Designing a minibinder against a barstar family protein

How does a small helical protein hold on to a surface where greasy and charged groups sit side by side? Nonpolar side chains gain from being shielded from water, while charged ones resist burial unless they find a partner. That is the problem posed by this site on a barstar family protein from Pseudomonadota, where aromatic rings and leucines lie among arginines and acidic residues.

The target's sequence is MFTEADCQGRPDWHLLQNGAVNLFHDPEILARARADLASLGYELAEISCRESMSSFERQFSDLLHWEDQFGYAPWSGKLDALNDGMRDYPFGASERSALVIDGFHRLASKDAAYAHGLLDILESAARDHLLFGRTLVALIQTDDRSYHASGLGARRANWNSREWRPLRPYD

The starting binder, 65 residues long, is SEENDFLFLLMLKQIKNSPDPELSPEFQEKLEKAVEEYKKNGVSEEVLEMMRGLYKEFLEFLRRQ

In silico complex, binder last:
Amino acid sequence: MFTEADCQGRPDWHLLQNGAVNLFHDPEILARARADLASLGYELAEISCRESMSSFERQFSDLLHWEDQFGYAPWSGKLDALNDGMRDYPFGASERSALVIDGFHRLASKDAAYAHGLLDILESAARDHLLFGRTLVALIQTDDRSYHASGLGARRANWNSREWRPLRPYD
Amino acid sequence: SEENDFLFLLMLKQIKNSPDPELSPEFQEKLEKAVEEYKKNGVSEEVLEMMRGLYKEFLEFLRRQ
């Protein structure tokens, strides 16, 4: 019988069991996660926040094949459009992808609400893809050890019954 | 297959690890469609039966809260 104990032998189980968005500070820990995922056949996609915002937007546009999806390029930087672009994430034949975002602290320090919204979109997209057998994991590099992000994915607006009800008031 | 078993167990683990499990009709519909797709793609019957039991008990517990 295949069980959860069998799952615990795979390093991607540990990166995904609590959600798809993972934060990294130590470069050796991130390098190990990248190597483990590559050994499991994940296609690694890389984006950096260390340059300009327009560079970040172009990198994301290239990753998502934005012009093919929407008929224009680059992505405007608007999160509602990113949400749409992530729905048709261009998985390769393995249907396993690791999205590495380097220097995330630069984005978060510039606009914390935008940075949180971006991670929320990544978590939500990964959840939707997993339901249909496609695995997306986000590896978020930050130099800011104090960063925290709660309420990602279907739990946004907690107890808001109009969209999602991951958290709800007492019955 | 073992890969489909892995993905199915992972999906259920993420649901169980949610601090407030989903009760929305939209999420339940997505989940039902996903379960049917995993069954079509060859999740082992033993894993599926175990998770049906756990998922059903979990939903009943939430309805009583």
């Amino acid at each position: 019988m295949f069980t959860e104990a069998d799952c615990q032998g795979r390093p991607d189980w540990h990166l995904l069991q609590n959600g798809a968005v993972n934060l990294f500070h130590d470069p050796e820990i991130l390098a190990r996660a990248r190597a483990d995922l590559a050994s499991l056949g994940y296609e690694l996609a890389e984006i950096s926040c260390r340059e300009s915002m327009s560079s970040f937007e172009r990198q994301f546009s290239d990753l998502l094949h934005w012009e093919d999806q929407f008929g224009y390029a680059p992505w405007s930087g608007k999160l509602d459009a990113l949400n749409d672009g992530m729905r048709d994430y261009p998985f390769g034949a393995s249907e396993r992808s690791a999205l590495v975002i380097d220097g995330f602290h630069r984005l978060a320090s510039k606009d914390a609400a935008y940075a949180h919204g971006l991670l929320d979109i990544l978590e939500s997209a990964a959840r939707d893809h997993l339901l249909f057998g496609r695995t997306l994991v986000a590896l978020i590099q930050t130099d800011d050890r104090s960063y925290h992000a709660s309420g990602l994915g279907a739990r946004r607006a907690n107890w808001n019954s109009r969209e999602w009800r991951p958290l709800r008031p007492y019955d | 297959s073992e890969e489909n078993d892995f993905l199915f167990l992972l999906m259920l683990k993420q649901i169980k690890n949610s601090p407030d499990p989903e009760l929305s009709p939209e999420f339940q519909e997505k989940l039902e469609k996903a379960v049917e797709e995993y069954k079509k793609n060859g999740v082992s019957e033993e894993v599926l039966e175990m998770m049906r039991g756990l998922y059903k008990e979990f939903l009943e517990f939430l309805r009583r809260q």

Every structure here, and every gain, loss or tie in binding, is a computed estimate rather than a measurement. Each mutant is made from the current lead, the best design up to that point, and compared with it. Replacements are always in the binder.

In the starting design, the binder's Glu2 rests on target Phe2, and its loop residue Glu22 forms a salt bridge with target Arg127. How would you characterise the predicted impact of Glu2Lys/Glu22Asp on the bound state?

Result: The modelled bound state is essentially unaltered, and the starting design stays. Asp22 keeps the salt bridge, while Lys2 finds no lasting partner. The binder's Lys13 also stops packing on target Glu4, but these losses appear to cost little.

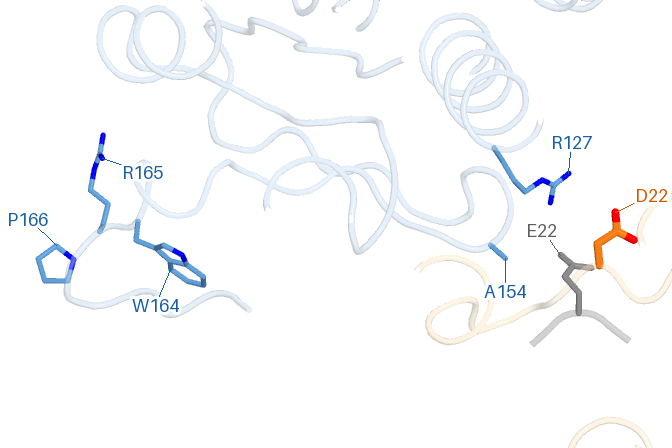
Glu22Asp near target Arg127 and Trp164, with the old side chain gray, the new one orange and target residues blue. These views use one predicted model apiece and draw its polar contacts as dashes; the text counts only contacts that most of the models share.

The binder's Pro19, in the same loop, has no steady contact with the target. What is the expected binding outcome of Pro19Glu?

Result: Probably unchanged binding, so the replacement is not kept. The pose shifts, and Glu19 gains a salt bridge to target Arg156 and a backbone hydrogen bond to target Ala154. The cost of stripping water from these groups, or of losing proline's rigidity, may cancel the gain.

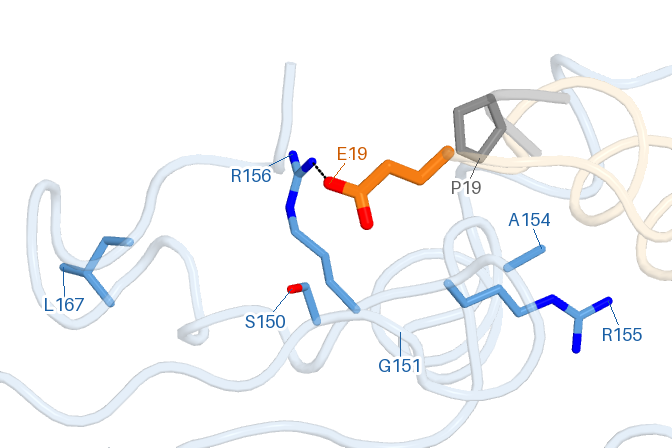
Pro19Glu beside target Ala154, Arg155 and Arg156.

The binder's Glu22 pairs with target Arg127, and Ala34, in its second helix, packs against target Leu131. Is Glu22Tyr/Ala34Gly predicted to be a worse binder than the current lead?

Result: No, it is predicted to bind better, and it becomes the lead. Tyr22 lies against Arg127, while Gly34 only grazes Leu131 and Phe132. In the shifted pose, the binder's Leu7 reaches target Leu130 and its Pro21 reaches Arg127. An aromatic ring can suit arginine's flat charged group, and the missing methyl may let the helix resettle, but neither replacement can be credited alone.

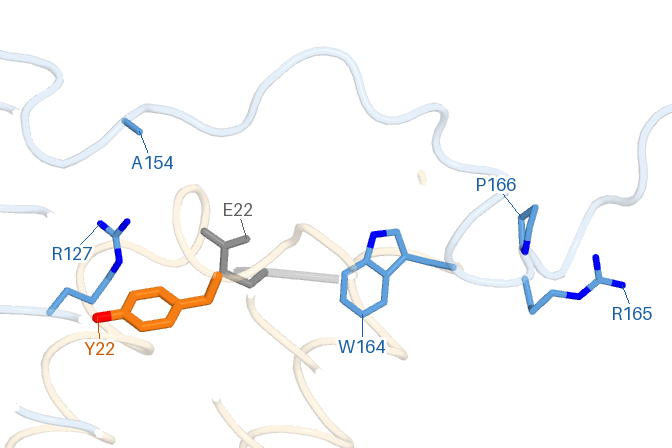
Glu22Tyr near target Arg127 and Trp164.

The binder's Leu7, in the first helix, touches target Leu130 and Gly133. Its Tyr38, in the second, packs on target Leu131 and hydrogen-bonds to the Leu130 backbone. How is Leu7Arg/Tyr38Leu expected to bind compared with the current lead?

Result: It is expected to bind more weakly and is dropped. The pose moves and Leu38 loses touch with the target. Arg7 makes hydrogen bonds to target Glu95, Gly133 and Thr135, but brings a positive charge close to target Arg96. Repulsion, the lost tyrosine contacts or both could be responsible.

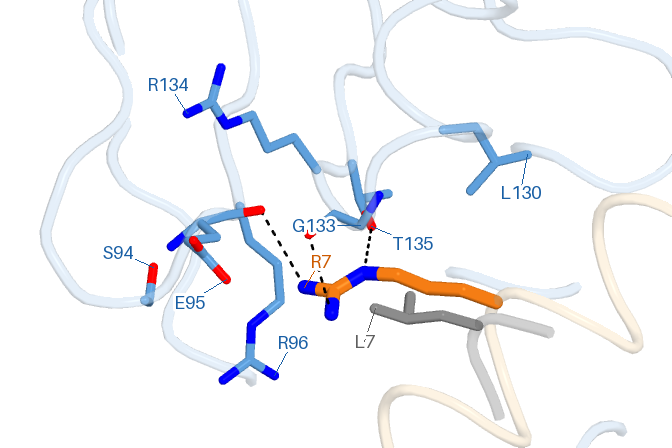
Leu7Arg among target Glu95, Arg96, Gly133 and Thr135.

The binder's loop residue Asp20 packs against target Arg156. How would you describe the computed binding outcome of Asp20Tyr?

Result: Greatly improved predicted binding, giving a new lead. The binder settles into a different pose, with Tyr20 and Pro19 on target Ala154 and Tyr38 now against target Met1 and the Phe2 backbone. Some packing on target Leu130, Leu131 and Arg127 is given up. A ring probably suits the small nonpolar alanine better than a carboxylate would, though the benefit may come from the whole rearrangement.

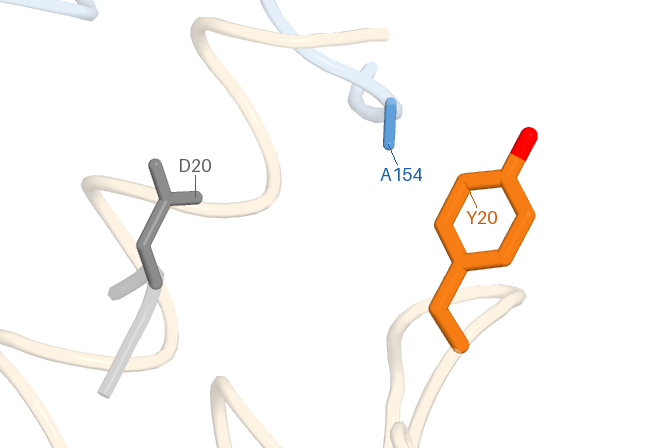
Asp20Tyr beside target Ala154, with the old binder laid onto the new pose.

In this lead, Leu62 in the binder's third helix rests on target Gly153. What is Leu62Glu predicted to do to the bound state?

Result: The modelled bound state is destabilised, and the lead stands. Glu62 finds no steady partner, and the pose shifts so that the binder's Pro19 and Tyr20 leave target Ala154. Losing that loop packing may matter more than the glutamate itself.

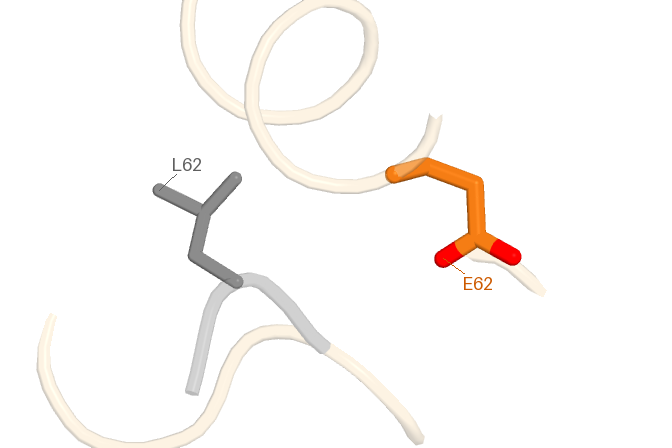
Leu62Glu, with the old binder laid onto the new pose and no target residue near enough to draw.

On the binder's first helix, Phe6 packs against target Cys7, Arg10, Asp12 and Trp13, and Leu9 against target Phe2, Thr3, Cys7 and Trp13. What binding outcome would you expect from Phe6His/Leu9Asn?

Result: Probably much diminished binding, and the mutant is discarded. No reliable pose emerges, so there are no new contacts to read. Polar side chains are plausibly poor covers for the patch around Trp13, although the blame cannot be divided between them.

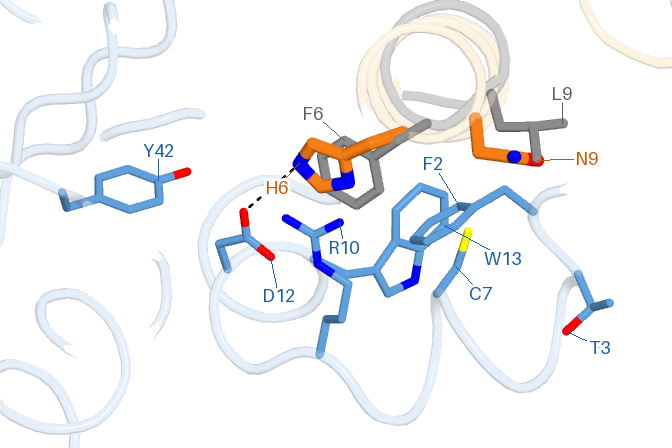
Phe6His/Leu9Asn with target Phe2, Cys7, Arg10 and Trp13.

The binder's Tyr38 touches target Met1 and hydrogen-bonds to the Phe2 backbone, while Arg63 in its third helix forms a salt bridge with target Asp128. Does the prediction make Tyr38Phe/Arg63Met a worse binder than the current lead?

Result: Yes, it is predicted to bind far worse and is set aside. In a shifted pose, Phe38 merely brushes target Leu130, Leu131 and Gly133, Met63 has no stable contact, and the binder's loop leaves target Ala154. Each replacement removes a polar group that may help position the binder, so either could be the cause.

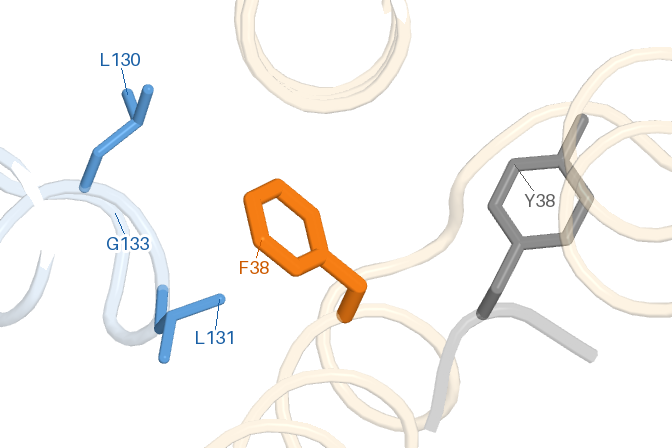
Tyr38Phe near target Leu130, Leu131 and Gly133, with the old binder laid onto the new pose.

The ring of the binder's Phe6 lies among target Cys7, Arg10, Asp12 and Trp13. How does the modelled binding of Phe6Ala compare with that of the current lead?

Result: It is modelled as binding much more weakly, so Phe6 stays. Ala6 hardly reaches the surrounding target residues, although the overall pose holds. This lone replacement suggests that filling the space beside Trp13 is important, and that a methyl group is too small for the job.

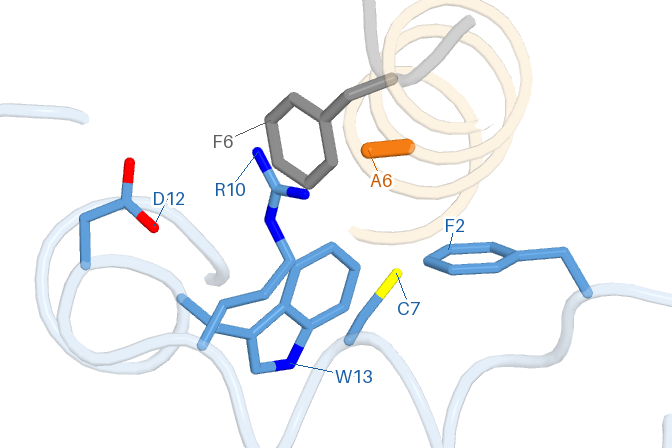
Phe6Ala amid target Phe2, Cys7, Arg10, Asp12 and Trp13.

Phe6Tyr adds a hydroxyl to that same ring beside target Asp12 and Trp13. How would you characterise its predicted binding outcome?

Result: Impaired binding is predicted, and the lead is unchanged. Tyr6 keeps the packing, touches target Phe2, and hydrogen-bonds to Asp12 and the Trp13 backbone. These contacts do not explain the decline, though a buried hydroxyl may only recover part of what it loses on leaving water.

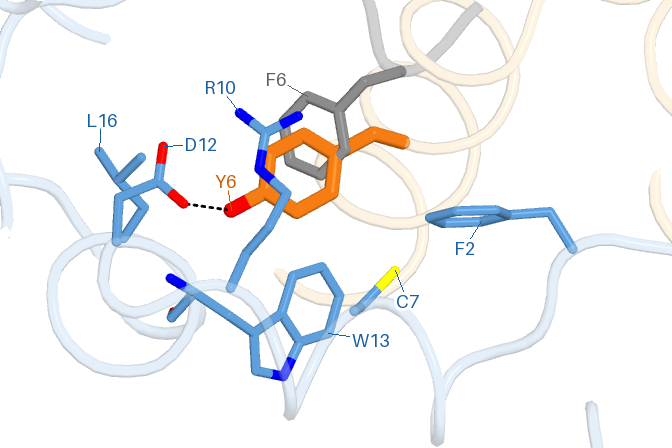
Phe6Tyr next to target Arg10, Asp12 and Trp13.

Glu3, near the start of the binder's first helix, forms salt bridges with target Arg10 and Arg96. What impact is Glu3Arg expected to have on the bound state?

Result: The modelled bound state is strongly destabilised, so Glu3 is retained. Arg3 hydrogen-bonds to the backbone of target Glu95 and Gly133, but sits close to the like charge of Arg96. The pose shifts and the binder's loop comes off target Ala154. Trading attraction for repulsion is the likely reason.

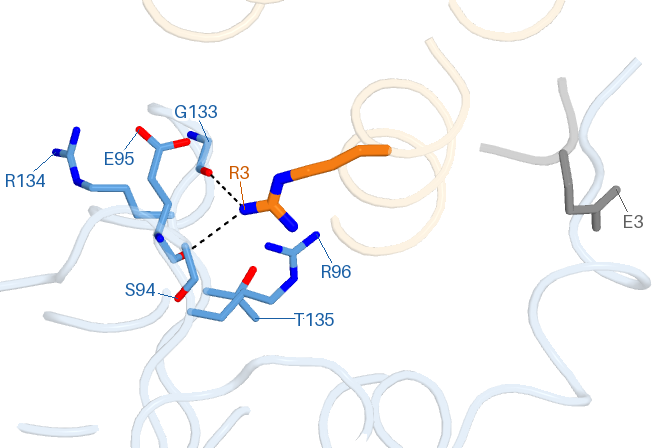
Glu3Arg near target Glu95, Arg96 and Gly133, with the old binder laid onto the new pose.

The binder's Asp5, in the first helix, packs on target Phe2, and its Leu62 on target Gly153. What is the expected outcome for binding of Asp5Gly/Leu62Gln?

Result: Binding is probably unchanged, and neither replacement is adopted. Gly5 scarcely touches Phe2, while Gln62 hydrogen-bonds to target Arg127 and the binder's Leu59 picks up target Leu131. Both positions may be tolerant, or a gain may offset a loss.

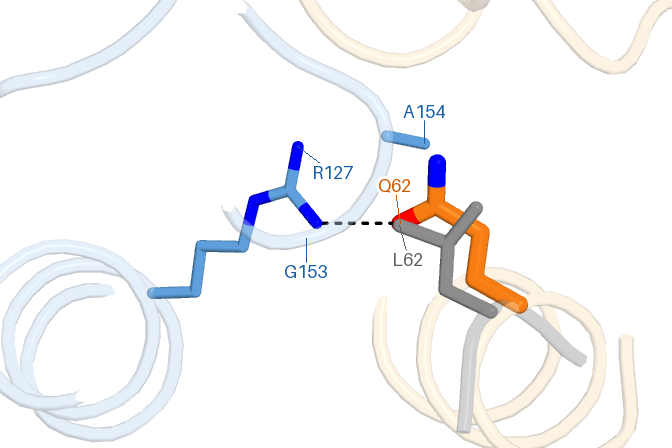
Leu62Gln with target Arg127, Gly153 and Ala154.

In the binder's third helix, Phe58 just grazes target Arg155, and Leu59 packs on target Arg127. Is Phe58Tyr/Leu59Ile expected to bind worse than the current lead?

Result: Yes, it is expected to bind far worse and is not carried forward. The pose changes, leaving Tyr58 without a steady contact, Ile59 only brushing target Leu167, and the binder's loop off target Ala154. The displacement probably accounts for the loss, but this pair alone cannot show what triggers it.

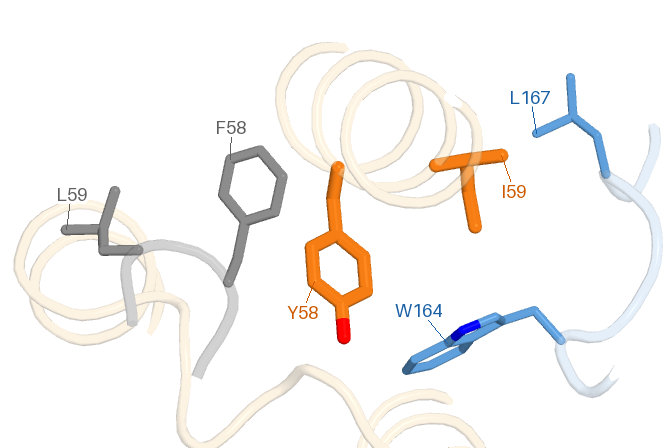
Phe58Tyr/Leu59Ile with target Trp164 and Leu167, the old binder laid onto the new pose.

With the binder's Asp5 on target Phe2 and its Leu59 on target Arg127, how would you describe the predicted binding of Asp5Ser/Leu59Ile relative to the current lead?

Result: It is predicted to bind more tightly and takes over as lead. Ser5 and Ile59 keep the same partners. The binder's Tyr55 gains packing on Arg127 and its Arg63 a hydrogen bond to target Ser124, while its Phe6 loses contact with target Asp12. A better-seated third helix may be the reason, though the credit cannot be split. Ile59 is evidently acceptable here, which casts suspicion on Tyr58, or the combination, in the previous mutant.

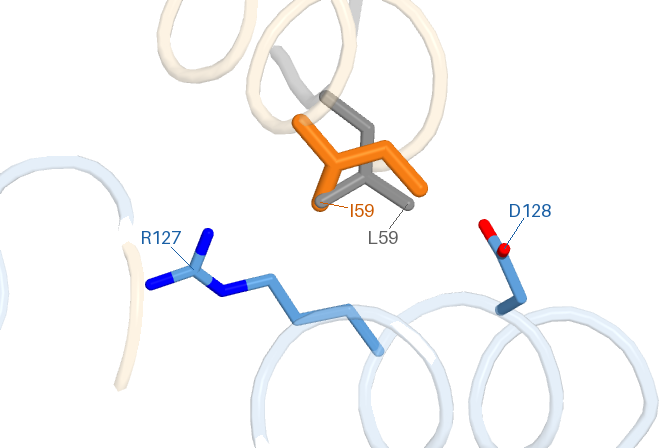
Leu59Ile beside target Arg127 and Asp128.

The binder's Phe6 now packs on target Phe2, Cys7, Arg10 and Trp13. What is the computed binding outcome of Phe6Tyr in this background?

Result: Predicted binding is about unchanged, and Phe6 remains. Tyr6 again hydrogen-bonds to target Asp12 and the Trp13 backbone. The contacts do not show why the earlier penalty disappears, but in neither background does the hydroxyl bring a net gain.

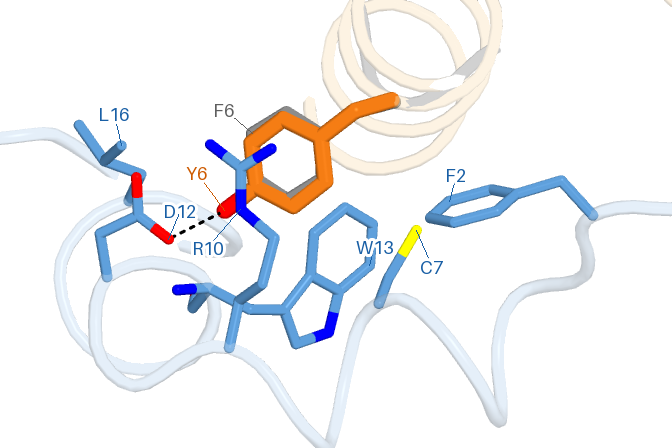
Phe6Tyr among target Phe2, Cys7, Asp12 and Trp13.

The binder's Lys40, in the second helix, has no lasting target contact, and its Leu62 still rests on target Gly153. How would you characterise the predicted effect of Lys40Gln/Leu62Glu on the bound state?

Result: Its modelled stability is essentially unaltered, and the lead stays. Gln40 remains unengaged, while Glu62 now forms salt bridges with target Arg127 and Arg155 and packs on Ala154. The binder's Arg63, however, comes close to Arg127's like charge. Glutamate at 62 seems tolerable when it finds partners and the pose holds.

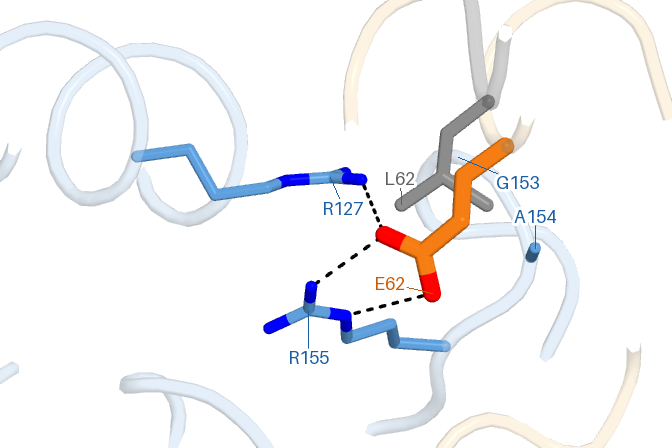
Leu62Glu with target Arg127, Gly153, Ala154 and Arg155.

The best design overall carries Asp5Ser, Asp20Tyr, Glu22Tyr, Ala34Gly and Leu59Ile. It has a confidently modelled interface and is predicted to bind far better than the starting design.

Its sequence is SEENSFLFLLMLKQIKNSPYPYLSPEFQEKLEKGVEEYKKNGVSEEVLEMMRGLYKEFIEFLRRQ

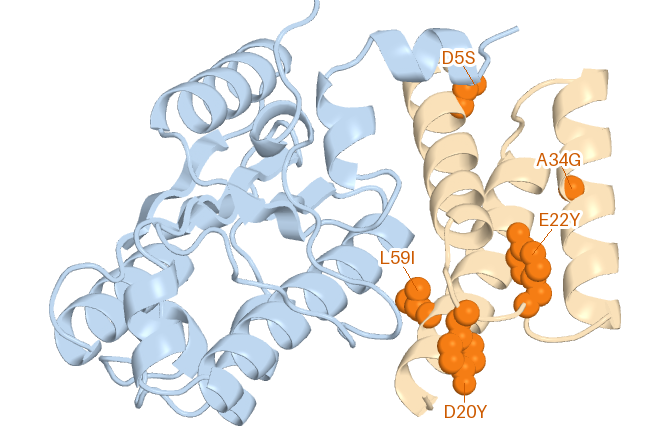
The final complex, with the target pale blue, the binder pale orange and side chains that differ from the start as orange spheres.

What, then, does this target want? The predictions favor a first helix that covers target Trp13 and its neighbours with a large ring at binder position 6, preferably phenylalanine, accompanied in the model by Leu9 and Leu10. They favor an acid at position 3, facing target Arg10 and Arg96, and tyrosine at 20, packing with Pro19 on target Ala154. Binder Tyr38 against the target's amino terminus and Arg63 against target Asp128 look worth keeping, as does nonpolar packing on target Arg127 from Tyr55 and Ile59, though no mutant isolates these contributions.

The predictions disfavor positive charge near target Arg96, a small side chain at binder position 6, polar replacements at 6 and 9 together, and changes that pull the binder's loop off target Ala154. Extra hydrogen bonds and salt bridges often bring no computed gain, so they are best judged by whether the packing and pose survive.